Designing an antibody against a Hungatella VOC family protein

A tryptophan in a loop is the most distinctive residue of this site on a VOC family protein from Hungatella. The site also offers a hydrophobic patch and a glutamate in a helix.

Target: MEFTPYIRFNGSCREAVEFYAKAFGAEQPKFLTFGESGENPAWPMPEEAKKLIMHTEITVKGKKLMFSDTFPGMPYEQGNHITIALMPEDEETARNIFRHLKEGGKAEMELSETAWSSCFGMVTDRYGIGWQINVLREH

Starting antibody Fv: VH: QVQLVQSGAEVKKPGSSVKVSCKVSGGTFSKRGINWVRQAPGQGLEWMGRIYAKVDWTNYAQKFQGRVTITADESTSTAYMELSSLRSEDTAVYYCARGTFMEALEIWGQGTMVTVSS VL: DIQMTQSPSSLSASVGDRVTITCQASQDIQSFLNWYQHKPGKAPNLLISDATSLQTGVPSRFSGSGSGTHFTFTISSLQPEDIATYYCQHGNFETPVTFGQGTKLEIK

Computed backbone of the complex, before any changes:
């Protein structure tokens, strides 16, 4: 059994994932749009829906993150009670990622040393996704 | 005209694996879901899994999780379904089918008979 | 997983009869239900997509209706070539595809 984050957006998926690929140093993602997956005559799409992302993913140090837009008319509600924890190898990587994610977003907790981490911080990015940056102390 | 052409019939021993191919010609391959559906003798249609090759995104039916692997080769427009640890109850006709949005399975391969017997 | 339950499991009717097959989903699937015809020795054939949409080349005697959890497939005037097993199916790009158990249709 493996857990993989699957993050939904309400129209901003392409821009958000391009932003994350840059922030994490991942390869440029491939996108599958709703328009590309084929027309459905019973449910014709408005033009703006055709460009929305049905599925995309990035791989960061062997770990997948998956993303999509929400199809128009389906429920979407953004909460703040779940965050994604990133555990970079070192403080330089942590600071670089935190700086990128903070651009246009909000540092909920700036990077600092704590009892459990040499470099810990929390940020809500410009797309409303919560991240935790945590460089674990070496044992 | 879009066609899905499958590999030929196979006879396998219990405990072995089978890999069935599905070549898509005359139309879109990587952007559509390529689905695998089987029918055992006297049984209904049973979905096994699907791949969206453009993004290498696979989904498997819970029953086959851990035994089925679906892959694709975009350069040949060919999808593959491999079923491992074969048992006699895996004797069936295996179909590939290309889906539309929301997985209406519009175009089907001719089927591949897989017989598992000692 | 969403379960699809068809009724009846088998049906015998005369040429010219109106035939009705129902499909019930274990949860609300909106209109994302498809109907197939499957004849022995042939691949399944998609007849109706998204509850009501006839596929190109499918005779107009075939129709579908319903939404939510209850769906109906109808042949308005049964023809001899309609001998087959009929399946409903729900699909979504995010979830597993599921088929009903099938309805075997025979001509008296």
């Amino acid at each position: 059994m493996e857990f993989t984050p699957y993050i939904r957006f309400n129209g901003s998926c392409r821009e958000a994932v391009e932003f994350y690929a840059k922030a994490f140093g991942a390869e440029q993602p491939k996108f599958l749009t709703f328009g590309e997956s084929g027309e459905n005559p019973a449910w014709p799409m408005p033009e703006e829906a055709k460009k929305l992302i049905m599925h995309t993913e990035i791989t960061v140090k062997g770990k997948k993150l998956m993303f999509s837009d929400t199809f128009p008319g389906m429920p979407y509600e953004q909460g703040n009670h779940i965050t994604i924890a990133l555990m970079p190898e070192d403080e330089e990587t942590a600071r670089n990622i935190f700086r990128h994610l903070k651009e246009g977003g909000k540092a909920e907790m700036e990077l600092s040393e704590t009892a459990w981490s040499s470099c810990f911080g929390m940020v809500t990015d410009r797309y409303g996704i919560g991240w935790q940056i945590n460089v674990l102390r070496e044992h | 005209q879009v066609q899905l052409v499958q590999s030929g019939a196979e006879v396998k021993k219990p405990g072995s694996s089978v890999k069935v191919s599905c070549k898509v010609s005359g139309g879109t391959f990587s952007k559509r879901g390529i689905n695998w559906v089987r029918q055992a003798p006297g049984q209904g249609l049973e979905w096994m899994g699907r791949i969206y090759a453009k993004v290498d995104w696979t989904n498997y039916a819970q029953k086959f999780q851990g035994r089925v692997t679906i892959t694709a080769d975009e350069s040949t427009s060919t999808a593959y379904m491999e079923l491992s640890s074969l048992r006699s109850e895996d004797t069936a006709v295996y179909y590939c089918a290309r889906g539309t949005f929301m997985e209406a399975l519009e175009i089907w391969g001719q089927g591949t008979m897989v017989t598992v017997s000692s | 997983d969403i379960q699809m339950t068809q009724s009846p499991s088998s049906l015998s009717a005369s040429v010219g009869d109106r035939v009705t097959i129902t499909c019930q989903a274990s949860q609300d699937i909106q209109s994302f239900l498809n109907w197939y015809q499957h004849k022995p020795g042939k691949a399944p054939n998609l007849l109706i997509s998204d509850a009501t949409s006839l596929q190109t080349g499918v005779p107009s005697r075939f129709s579908g209706s319903g939404s939510g959890t209850h769906f109906t497939f109808t042949i308005s005037s049964l023809q001899p070539e309609d001998i087959a097993t009929y399946y409903c199916q729900h699909g979504n790009f995010e979830t597993p595809v599921t088929f009903g158990q099938g309805t075997k249709l025979e001509i008296k």

All structures and binding effects here are computed by a model, not measured. Numbering runs sequentially along each chain. Every mutant is built on, and compared with, the best design so far, called the reference.

1. Heavy-chain V55, in CDR-H2, nestles against target K30, F31, L32 and H55, while light-chain S49 and S53 graze target N40 and A42. What does heavy-chain V55F + light-chain S49A + S53Q do? Prediction: The mutant ranks far worse and cannot be placed reliably. Phenylalanine may overcrowd valine's niche, though either serine change could contribute.

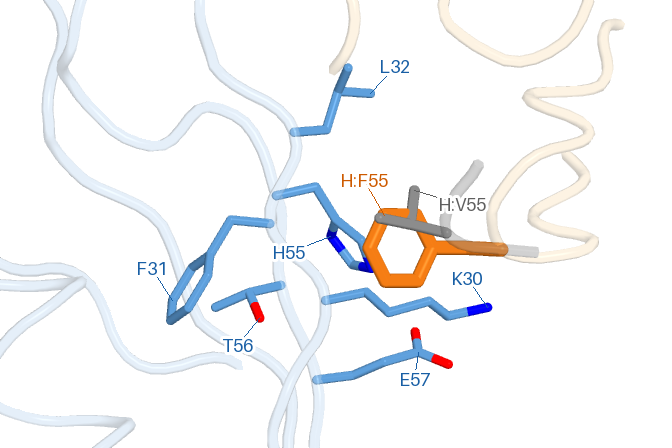
Heavy-chain V55F near target K30, F31, L32 and H55, with the old side chain gray, the new orange and target residues blue. These views use one predicted model apiece and draw its polar contacts as dashes; the text goes by what most predictions agree on, which may be fewer bonds.

2. Heavy-chain W57, in CDR-H2, leans on target H55; light-chain P96, in CDR-L3, has no steady contact. How does heavy-chain W57L + light-chain P96A fare? Prediction: The pair is predicted to be harmless, and the reference stays. Leucine still meets target H55, suggesting that this contact needs no large ring.

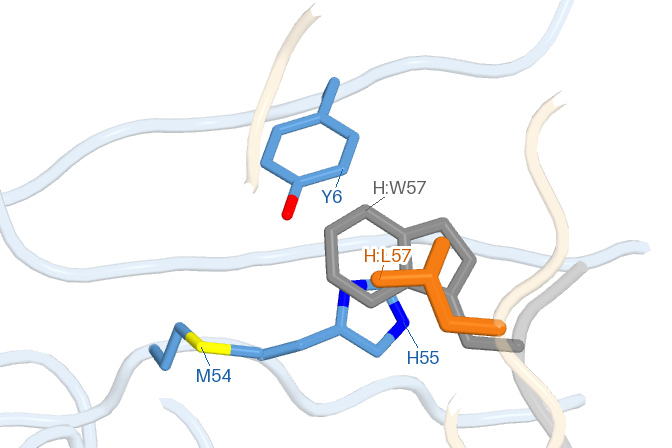
Heavy-chain W57L near target Y6, M54 and H55.

3. Heavy-chain Y52, in CDR-H2, covers target L32 and M54, heavy-chain W57 meets target H55, and light-chain F32, in CDR-L1, touches target W43. What about heavy-chain Y52Q + W57F + light-chain F32Y? Prediction: The predicted effect is strongly negative, with no dependable pose. Polar glutamine may cover the hydrophobic patch poorly, but no change is isolated.

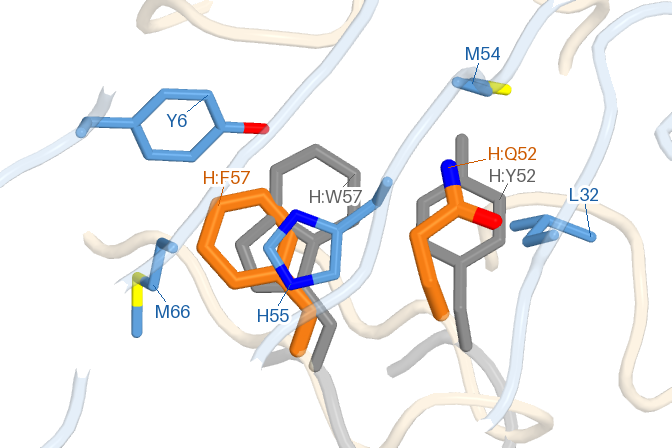
Heavy-chain Y52Q + W57F near target L32, M54 and H55.

4. Heavy-chain V55 lies along target K30 to L32, whereas heavy-chain M102, in CDR-H3, lacks a steady partner. What follows from heavy-chain V55G + M102W? Prediction: Binding is predicted to diminish sharply, and no clear pose emerges. Glycine may leave a gap, or tryptophan may not fit.

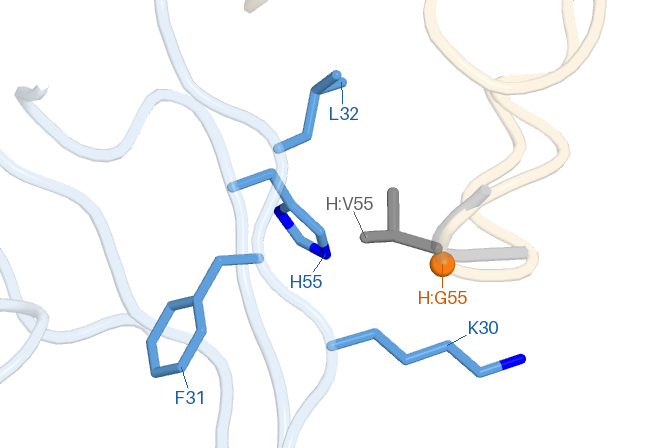
Heavy-chain V55G, overlaid on the reference pose, near target K30, F31, L32 and H55.

5. Light-chain F32 touches target W43, and light-chain F93, in CDR-L3, contacts target F34 and M54. Where does light-chain F32E + F93L rank? Prediction: It ranks far worse, with its placement uncertain. Glutamate is plausibly a poor partner for tryptophan, although leucine may share the blame.

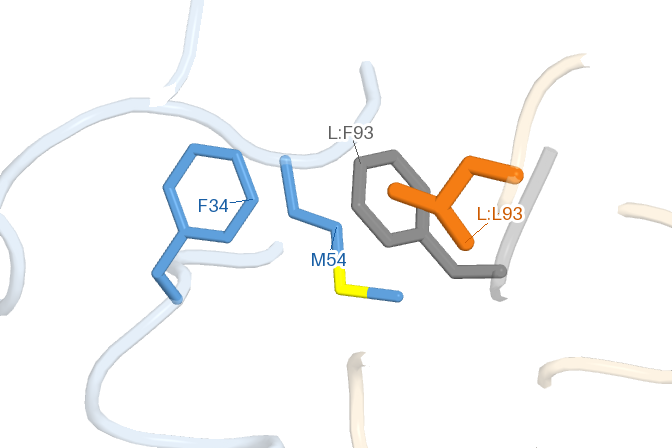
Light-chain F93L near target F34 and M54.

6. Heavy-chain K31, in CDR-H1, forms a salt bridge with target E36; heavy-chain T100, in CDR-H3, brushes target S37. What does heavy-chain K31T + T100N do? Prediction: It is predicted to boost binding and becomes the reference. Threonine rests against target L32 and E36 and hydrogen-bonds to the latter's backbone, while asparagine reaches target N40. Together these contacts seem to outweigh the salt bridge.

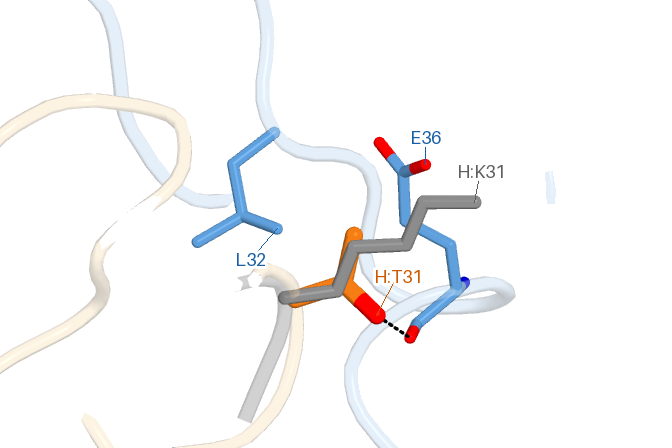
Heavy-chain K31T near target L32 and E36.

7. Heavy-chain T31 now meets target L32 and E36, and light-chain S49, in the framework, skims target N40 and A42. How about heavy-chain T31D + light-chain S49G? Prediction: The pair is predicted to be very harmful, leaving no trustworthy pose. Aspartate may repel target E36, and glycine may loosen the framework.

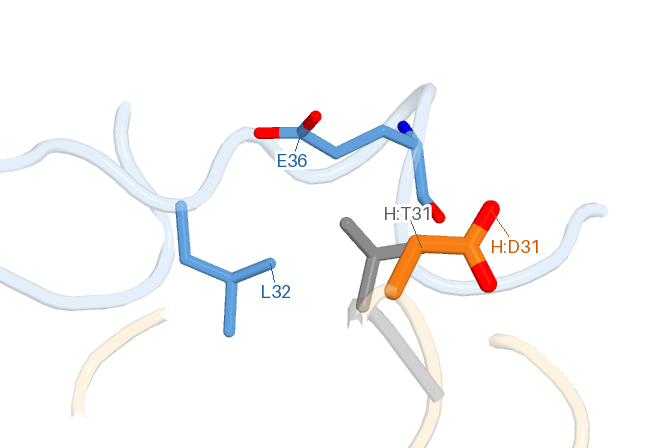
Heavy-chain T31D, overlaid on the reference pose, near target L32 and E36.

8. In the reference, heavy-chain M102 touches target W43, while light-chain S49 only grazes target N40 and A42. What comes of heavy-chain M102I + light-chain S49P? Prediction: The predicted effect is positive, and both changes carry forward. Isoleucine contacts target N40 and W43, proline settles against target A42, and heavy-chain E106 gains a hydrogen bond to target N40. These less flexible residues may fit the loop more snugly.

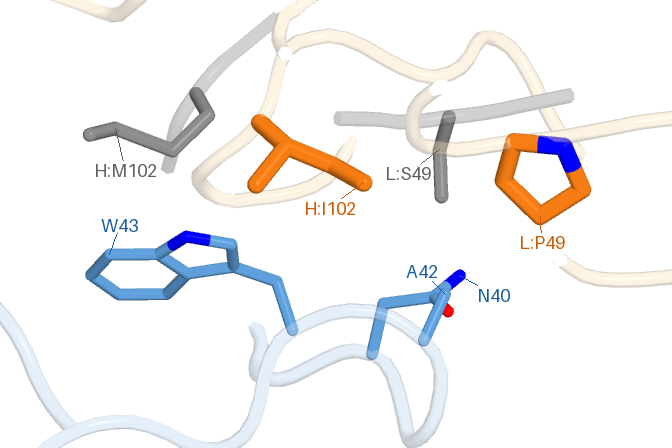
Heavy-chain M102I + light-chain S49P near target N40, A42 and W43.

9. Heavy-chain W57 now contacts target M54 and H55, and light-chain F93 contacts target F34 and M54. How does heavy-chain W57K + light-chain F93L fare? Prediction: Binding is predicted to weaken greatly. Leucine keeps both partners, but lysine keeps only target H55, and heavy-chain V55 loses target K30 and F31. CDR-H2 may be sitting less well, through either change.

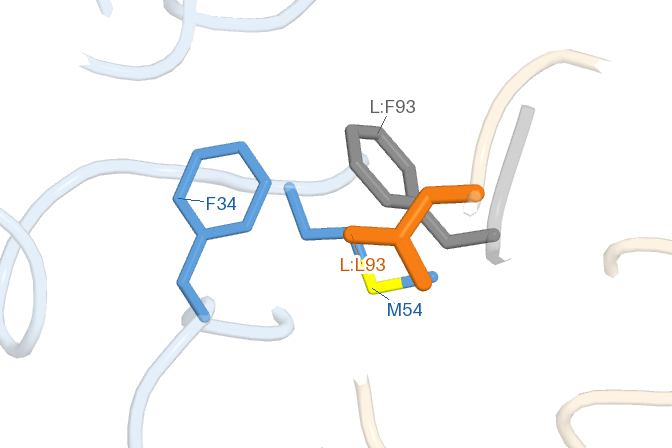
Light-chain F93L beside target F34 and M54.

10. Heavy-chain R32, in CDR-H1, lies against target G38, and light-chain F32 against target W43. What happens with heavy-chain R32T + light-chain F32Y? Prediction: This mutant ranks far worse and has no reliable pose. Threonine may lack the necessary reach, or tyrosine's hydroxyl may be hard to accommodate.

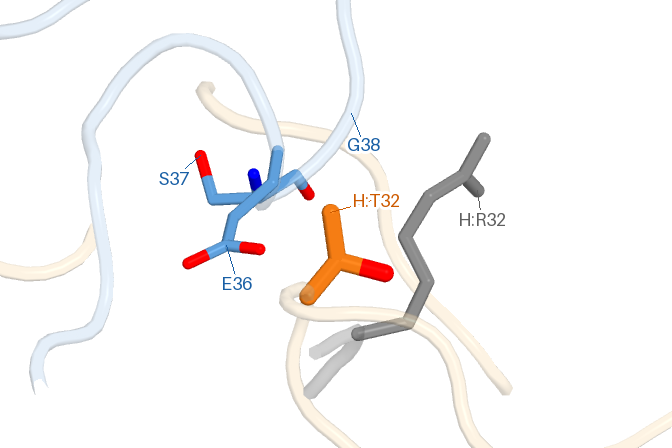
Heavy-chain R32T, overlaid on the reference pose, near target E36, S37 and G38.

11. Heavy-chain W57 touches target M54 and H55, heavy-chain A104 in CDR-H3 has no steady contact, and light-chain F93 touches target F34 and M54. What about heavy-chain W57F + A104I + light-chain F93K? Prediction: The trio is predicted to strengthen binding and enters the reference. Phenylalanine retains target H55, and isoleucine reaches target N40. Lysine keeps both hydrophobic contacts while hydrogen-bonding to target Y6 and the M54 backbone. Its long carbon chain and polar tip probably suit this mixed surface, though the credit cannot be divided.

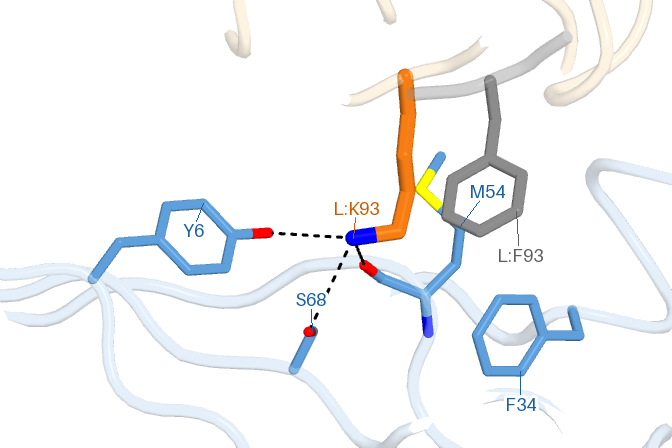
Light-chain F93K near target Y6, F34, M54 and S68.

12. Heavy-chain R32 now hydrogen-bonds to the backbone of target E36 and E39. Heavy-chain K54, in CDR-H2, bonds to the target F31 backbone and forms a salt bridge with target E36. What does heavy-chain R32F + K54I do? Prediction: It is predicted to diminish binding. Phenylalanine only brushes the target, and isoleucine meets target L32. The lost polar bonds probably outweigh a new salt bridge between heavy-chain E74 and target K30.

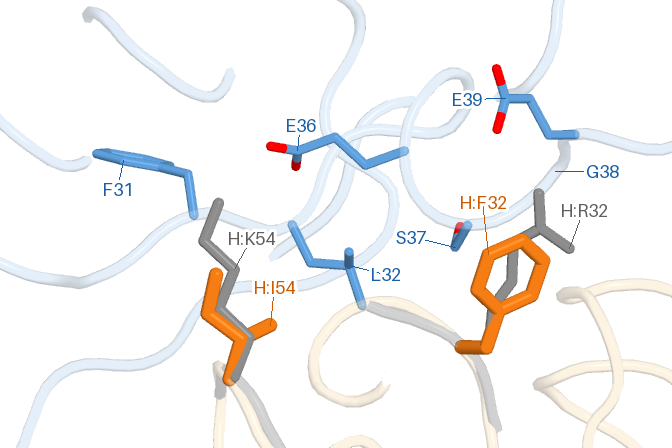
Heavy-chain R32F + K54I near target F31, L32, E36 and E39.

13. Heavy-chain K54 engages target F31 and E36, and light-chain K93 engages target Y6, F34 and M54. Where does heavy-chain K54R + light-chain K93E rank? Prediction: It ranks worse. Arginine preserves lysine's bonds, whereas glutamate loses the hydrogen bonds and hardly reaches target F34 and M54. That makes the shorter, acidic side chain the likelier cause.

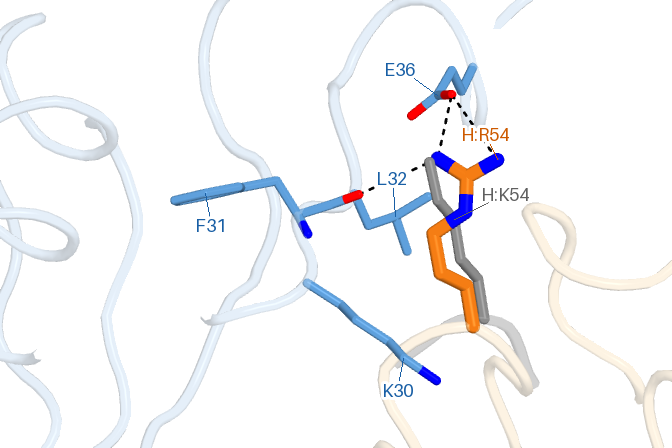
Heavy-chain K54R near target K30, F31, L32 and E36.

14. Heavy-chain Y52 covers target L32 and M54, and heavy-chain I104 touches target N40. What follows from heavy-chain Y52L + I104L? Prediction: The predicted effect is strongly negative. Both leucines keep those partners, so their contacts do not explain the drop. Hydrogen bonds from heavy-chain R32 and N100 to the target backbone shift or vanish, perhaps reflecting an altered fit.

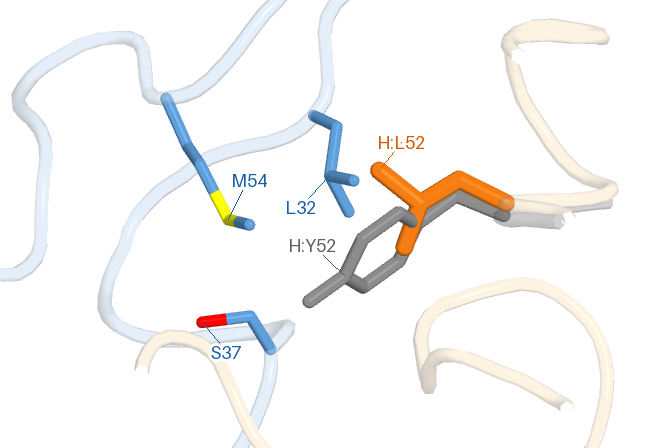
Heavy-chain Y52L near target L32, S37 and M54.

Mutant 11 is the best overall and ranks far better than the start. It carries heavy-chain K31T + W57F + T100N + M102I + A104I and light-chain S49P + F93K.

Final design: VH: QVQLVQSGAEVKKPGSSVKVSCKVSGGTFSTRGINWVRQAPGQGLEWMGRIYAKVDFTNYAQKFQGRVTITADESTSTAYMELSSLRSEDTAVYYCARGNFIEILEIWGQGTMVTVSS VL: DIQMTQSPSSLSASVGDRVTITCQASQDIQSFLNWYQHKPGKAPNLLIPDATSLQTGVPSRFSGSGSGTHFTFTISSLQPEDIATYYCQHGNKETPVTFGQGTKLEIK

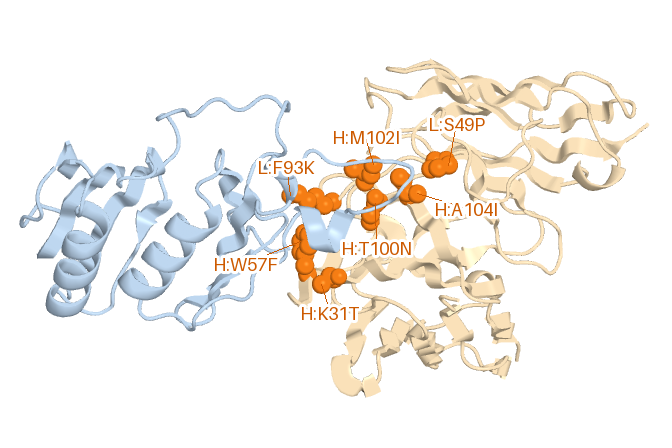
The final complex, with the target pale blue, the binder pale orange and side chains that differ from the start as orange spheres.

What does this target want? Over target L32, F34, M54 and H55, the predictions favor close hydrophobic cover: aromatic heavy-chain Y52, compact heavy-chain V55 and a nonpolar residue at heavy-chain 57. Heavy-chain F101 also makes broad contact, though no mutant tests it. At light-chain 93 they favor lysine, which combines packing with hydrogen bonds.

Along target E36 to E39, the favored partners are hydrogen-bond donors: heavy-chain T31, R32, K54 and N100. The target loop bearing N40, A42 and W43 is best matched by nonpolar heavy-chain I102 and I104 and light-chain F32 and P49.

Because every mutant combines changes, the warnings are tentative. The predictions disfavor acidic residues at heavy-chain 31 and light-chain 32 or 93, large shifts in size at heavy-chain 55, loss of the ring at heavy-chain 52, and removal of the positive charges at heavy-chain 32 and 54.